# Reading a minibinder's interface with an ANTAR domain protein, one edit at a time

The target is an ANTAR domain-containing protein from Pseudomonadota, possibly a single domain of the full protein. The binder is a 72-residue minibinder.

Target sequence: MEDATMNLQRTIDIARTAARLGEPGPLSTGEALTAALVLNRHDWLAEMGYTIAQALDRIDSDTAQHLRDAERVLRLEVP

Starting binder sequence: SEEEITKEALDYYFDLLENFYKAQLEEMKEKGEASPEKEREHYEKYLKHLPEDSKRFLKIIERKLKERRAAQ

The site is mostly helical. The target's Leu37, Ile52, Ala53 and Leu56 form a nonpolar patch, bordered by polar and charged residues including Asn40, His42, Asp57 and Arg68. The binder meets it with two helices. Helix 1 presents Tyr12, Tyr13, Leu16 and Phe20, while helix 2 adds Phe57 and Ile60, followed by the positively charged Arg63 and Lys64.

Each variant makes one edit to the working design, the best binder up to that point. However plausible they look, the structures and binding effects described here are all computed predictions, not measurements.

## 1. A23N

The helix 1 edit A23N is predicted to be neutral. The binder's Ala23 only grazes the target's Asn40 and His42, whereas asparagine makes a hydrogen bond to the backbone of Asn40. An exposed amide gives up bonds to water to make such a contact, which may cancel the gain. The working design keeps alanine.

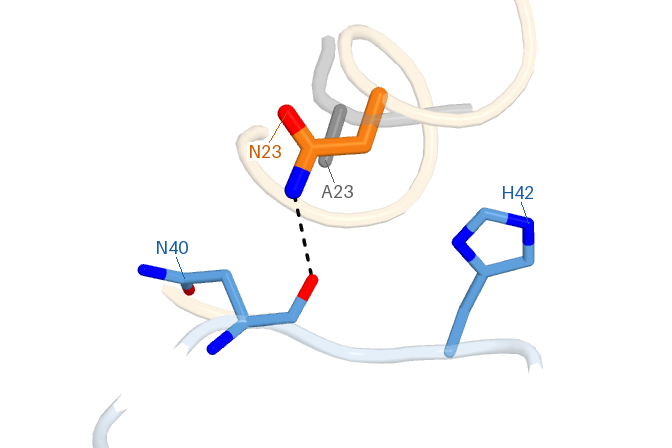
A23N beside the target's Asn40 and His42, with the old side chain in gray, the new one in orange and target residues in blue. These views use one predicted model apiece and draw its polar contacts as dashes; the text follows the consensus of the predictions, so the two can differ.

## 2. F57W

On helix 2, F57W is predicted to be deleterious. The binder's Phe57 rests against the target's Ala53 and Leu56, but with tryptophan the complex cannot be modelled reliably. The double ring may be too bulky for this spot, and the edit is dropped.

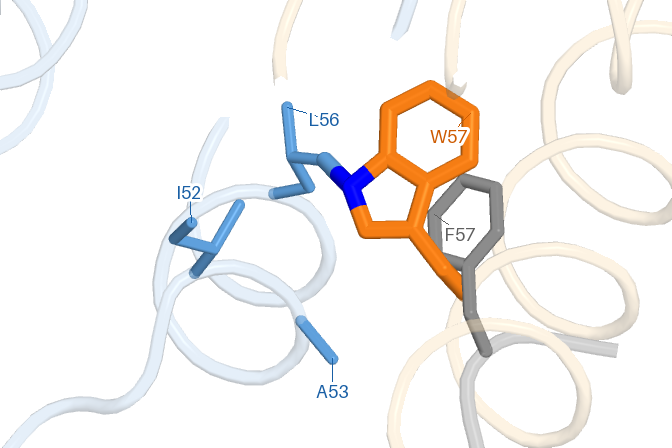
F57W with the target's Ile52, Ala53 and Leu56.

## 3. D11M

D11M replaces an acid on helix 1 with a nonpolar chain and is predicted to be deleterious. The binder's Asp11 makes only glancing contact with the target's Arg68, and the variant has no dependable bound structure. Losing a negative charge near that arginine could matter, though the contacts do not establish it. Asp11 stays.

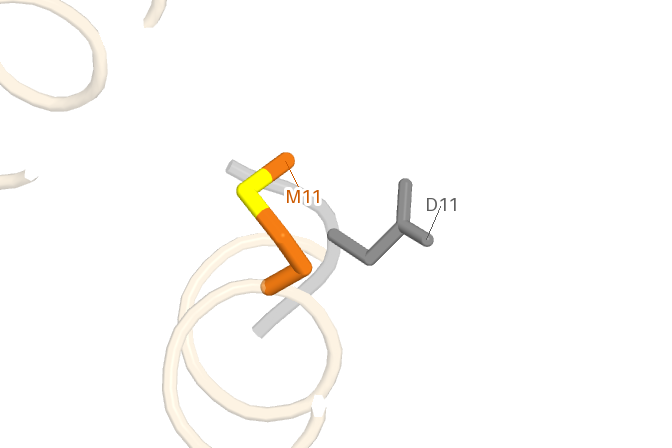
D11M, with no target residue near enough to be drawn.

## 4. L16E

L16E, also on helix 1, is predicted to be strongly deleterious. The binder's Leu16 lies against the target's Ile52 and Leu56, and glutamate leaves no convincing docked arrangement. The likely problem is the cost of burying a charge against nonpolar side chains. Leucine is retained.

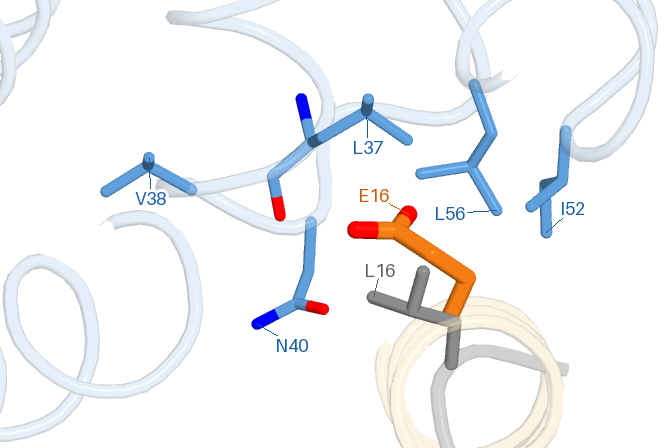
L16E laid onto the working design's pose, with the target's Leu37, Val38, Asn40, Ile52 and Leu56.

## 5. Y13F

Removing a hydroxyl from helix 1 with Y13F is predicted to be beneficial. The old and new rings both sit against the target's Ile52 and Ala53. With the partners unchanged, a reasonable inference is that this greasy surface prefers a ring with no polar tip. Phe13 joins the working design.

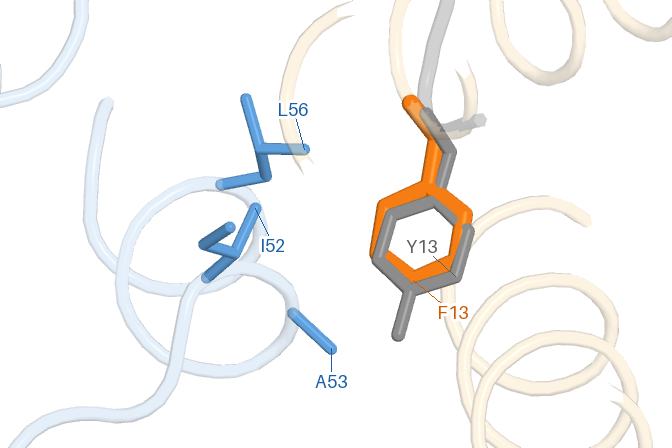
Y13F with the target's Ile52, Ala53 and Leu56.

## 6. Y12W

Next door, Y12W is predicted to be deleterious. The binder's Tyr12 contacts the target's Leu67 and Arg68, and tryptophan keeps both while adding Leu56 and Ala64. The binder's Phe13 and Ala23 also gain packing against the target's Leu56 and Asn40, respectively.

Against this, the binder's Glu27 loses its hydrogen bond to the target's His42. The larger ring may shift helix 1 unfavorably, so that more contacts add up to a poorer fit. The edit is not kept.

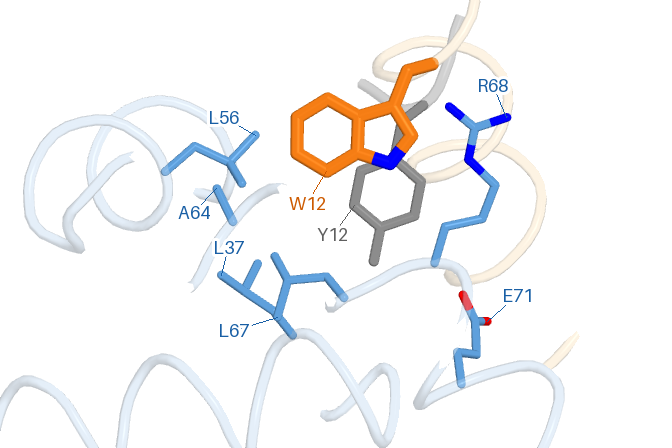
Y12W among the target's Leu37, Leu56, Ala64, Leu67, Arg68 and Glu71.

## 7. M28E

Farther along helix 1, M28E is predicted to be strongly deleterious. The binder's Met28 has no consistent contact with the target, and the variant cannot be placed with confidence, so the contacts offer no explanation. Methionine might support the binder's own fold. It stays in the working design.

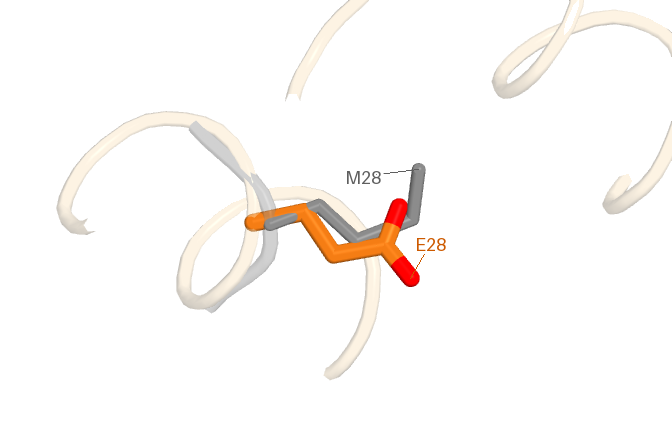
M28E, with no target residue close enough to appear.

## 8. F57M

F57M trades a ring on helix 2 for a flexible chain and is predicted to be beneficial. Methionine covers the same target residues as phenylalanine, Ala53 and Leu56, and the binder's Phe13 now reaches that leucine too. Together with the tryptophan result, this suggests that a slimmer nonpolar side chain lets the helices settle more snugly onto the patch. Met57 is carried forward.

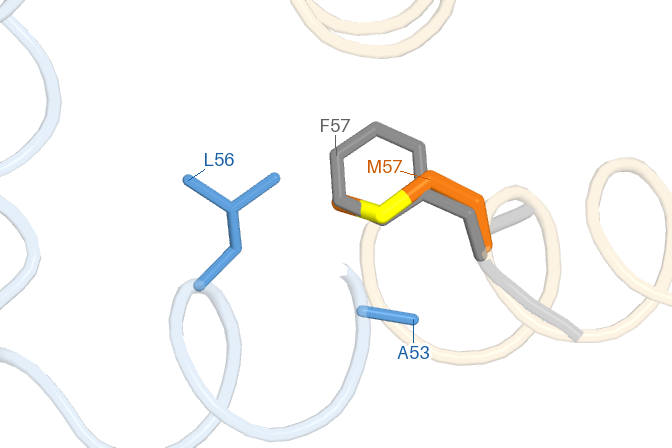
F57M with the target's Ala53 and Leu56.

## 9. L17A

Shortening a helix 1 side chain with L17A is predicted to be strongly deleterious. In this working design, the binder's Leu17 leans on the target's Ile52, and the alanine variant yields no reliable complex. The interface as it stands may depend on that support, so the edit is set aside.

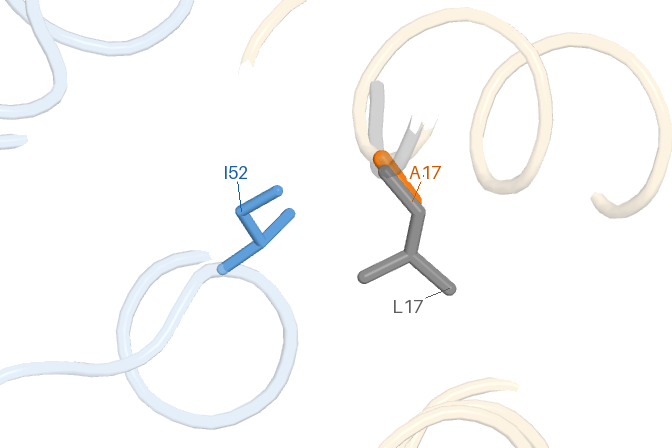
L17A next to the target's Ile52.

## 10. A23N

Made again with Phe13 and Met57 present, A23N is predicted to be deleterious. As before, alanine's faint contact with the target's Asn40 and His42 gives way to a hydrogen bond with the Asn40 backbone. The contacts do not explain why the outcome differs, but in neither setting does the bond bring a net gain. Ala23 remains.

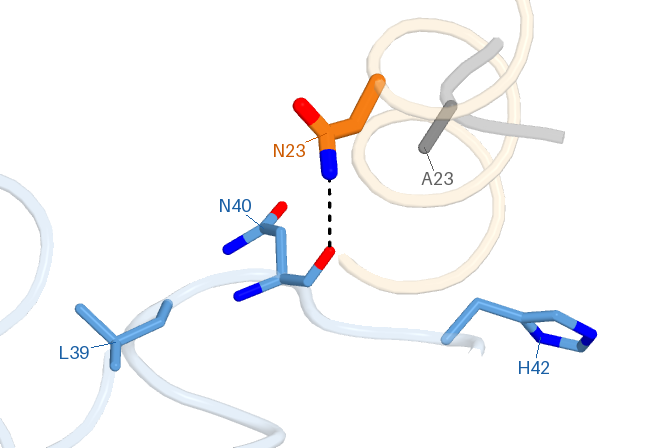
A23N with the target's Leu39, Asn40 and His42.

## 11. K64H

On helix 2, K64H is predicted to be deleterious. The binder's Lys64 lies along the target's Asp57 and hydrogen bonds to its backbone, while histidine touches the target's Ser61 instead. The binder's Leu16 and Met57 also lose their respective contacts with the target's Leu56 and Ala53. Lysine's reach and positive charge probably suit this acidic edge better, and it is kept.

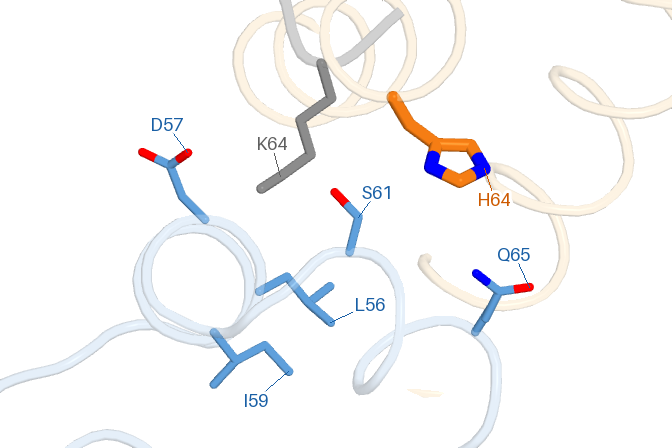
K64H with the target's Leu56, Asp57, Ile59, Ser61 and Gln65.

## 12. R56M

R56M, another helix 2 edit, is predicted to be neutral. The binder's Arg56 has no persistent partner on the target at this stage, while methionine settles against the target's Ala53. That added contact may be too peripheral to matter, and the working design is unchanged.

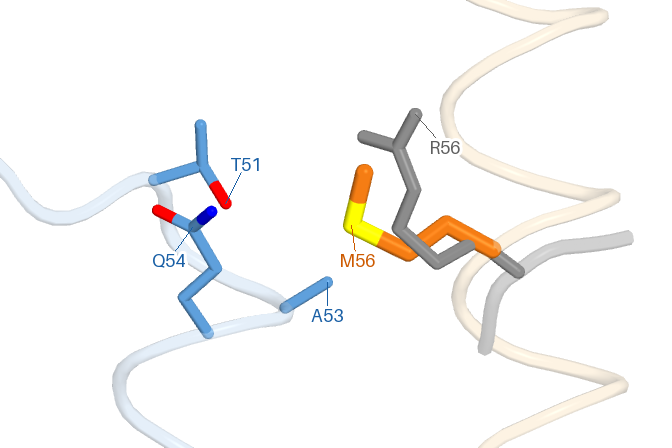
R56M with the target's Thr51, Ala53 and Gln54.

## 13. Y12I

Y12I puts a compact, branched side chain on helix 1 and is predicted to be strongly beneficial. Where tyrosine meets the target's Leu67 and Arg68, isoleucine meets its Leu56 and Gln65. The binder's Asp15 gains packing against the target's Arg68, as does its Ala23 against the target's Asn40, although its Lys64 loses packing with the target's Asp57.

Since tryptophan has the opposite effect, a large ring here may keep helix 1 from seating well. Ile12 enters the working design.

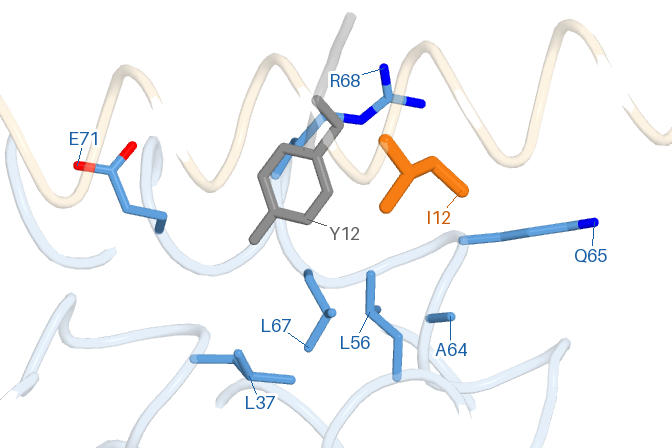
Y12I among target residues including Leu56, Gln65, Leu67 and Arg68.

## 14. F20V

The helix 1 edit F20V is predicted to be strongly deleterious. The binder's Phe20 nestles among the target's Leu37, Asn40, Arg41, His42, Leu45 and Ile52. With valine, no trustworthy bound model emerges, probably because so short a side chain leaves much of this pocket empty. Phe20 stays.

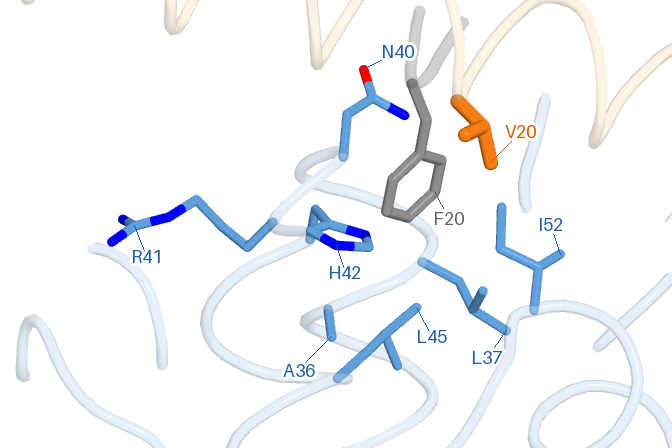
F20V laid onto the working design's pose, with the target's Ala36, Leu37, Asn40, Arg41, His42, Leu45 and Ile52.

## 15. A23I

One helical turn along, A23I is predicted to be strongly deleterious. Alanine and isoleucine both rest against the target's Asn40, so the contacts alone give no reason. Asparagine brings no benefit either, which hints that there is little room for a larger residue beside this target loop. Alanine also favors a helix more than either replacement does, and it is retained.

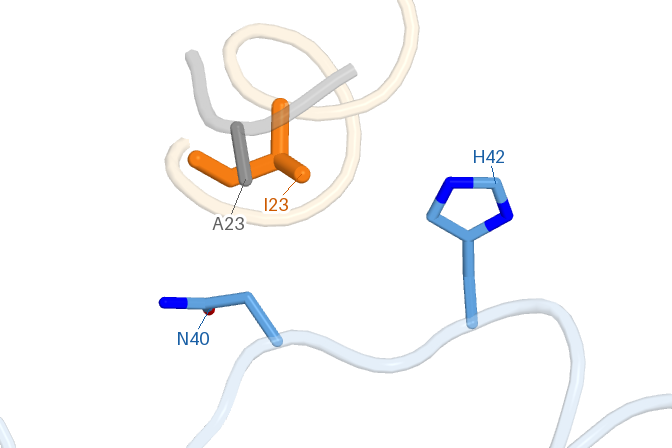
A23I with the target's Asn40 and His42.

## 16. L17A

Repeated on the current working design, L17A is predicted to be beneficial. The binder's Leu17 now only brushes the target's Ile52, as does alanine. The gains appear on helix 2, where the binder's Asp53 packs against the target's Thr51 and hydrogen bonds to both that residue and the Ile52 backbone. Meanwhile, the binder's Ala23 loses its packing with the target's Asn40.

Only Y12I separates this variant from variant 9. Isoleucine may reseat the binder so that Leu17 is dispensable, and trimming it may then let Asp53 approach the target. Ala17 is carried forward.

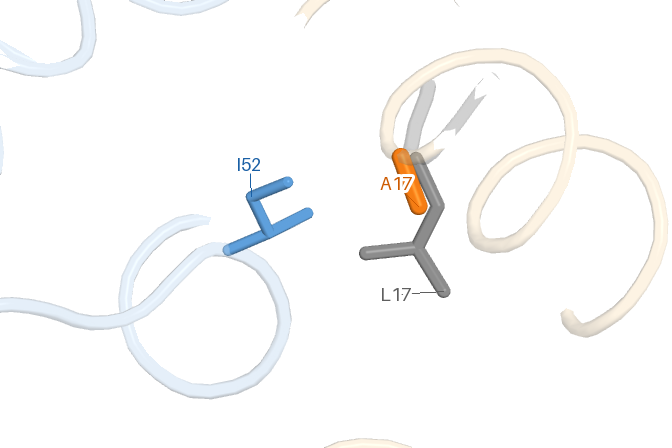
L17A with the target's Ile52.

## 17. I60V

I60V removes one carbon from a helix 2 side chain and is predicted to be neutral. The binder's Ile60 spans the target's Ala53 and Asp57, while valine reaches only Asp57. The lost contact seems to matter little, perhaps because other binder residues also cover that alanine. The working design keeps Ile60.

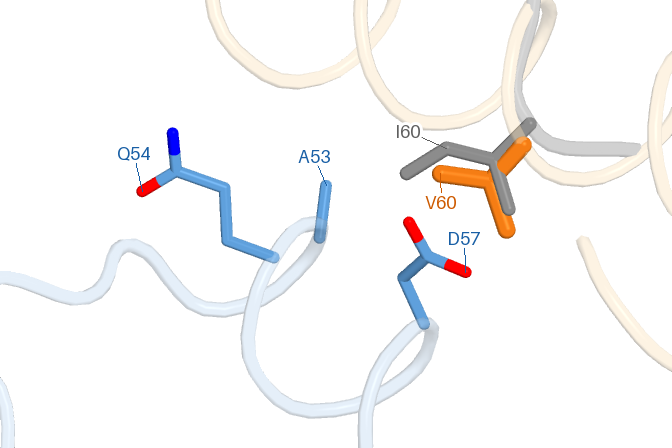
I60V with the target's Ala53, Gln54 and Asp57.

## The final design

The best design overall is variant 16, which carries Y12I, Y13F, L17A and F57M. Together these edits are predicted to be strongly beneficial relative to the start, and the interface is modelled with confidence.

Final binder sequence: SEEEITKEALDIFFDLAENFYKAQLEEMKEKGEASPEKEREHYEKYLKHLPEDSKRMLKIIERKLKERRAAQ

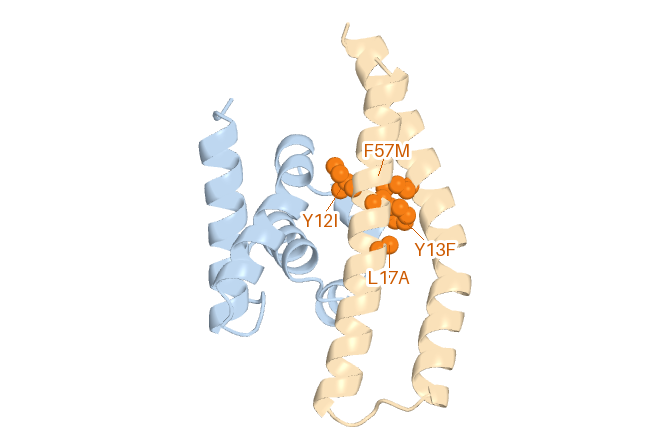
The final complex, with the target in pale blue, the binder in pale orange and side chains that differ from the start as orange spheres.

## What this target wants from a binder

The predictions favor a nonpolar core with carefully sized side chains. The binder's Phe20 fills the pocket around the target's Leu37, His42 and Leu45, while its Phe13, Leu16 and Met57 cover the patch formed by the target's Ile52, Ala53 and Leu56. Among the residues tried, binder position 13 does best with a plain aromatic ring, 57 with a flexible nonpolar chain and 12 with a compact branched one.

Around the rim, the favored model pairs opposite charges. The binder's Glu8 and Asp15 form salt bridges with the target's Arg68, and its Arg63 and Lys64 do so with the target's Asp57. Hydrogen bonds link the binder's Gln24 to the target's His42, and the binder's Asp53 to the target's Thr51 and the adjoining backbone. Alanine is preferred at binder position 23, and also at 17, though there only with Ile12 in place.

The predictions argue against an acid at binder position 16, a small residue at 20, tryptophan at 12 or 57, and histidine at 64. They also favor keeping the binder's Asp11 and Met28, despite how little either touches the target. An extra contact is not enough to recommend an edit, and each edit is best judged in the design that will carry it.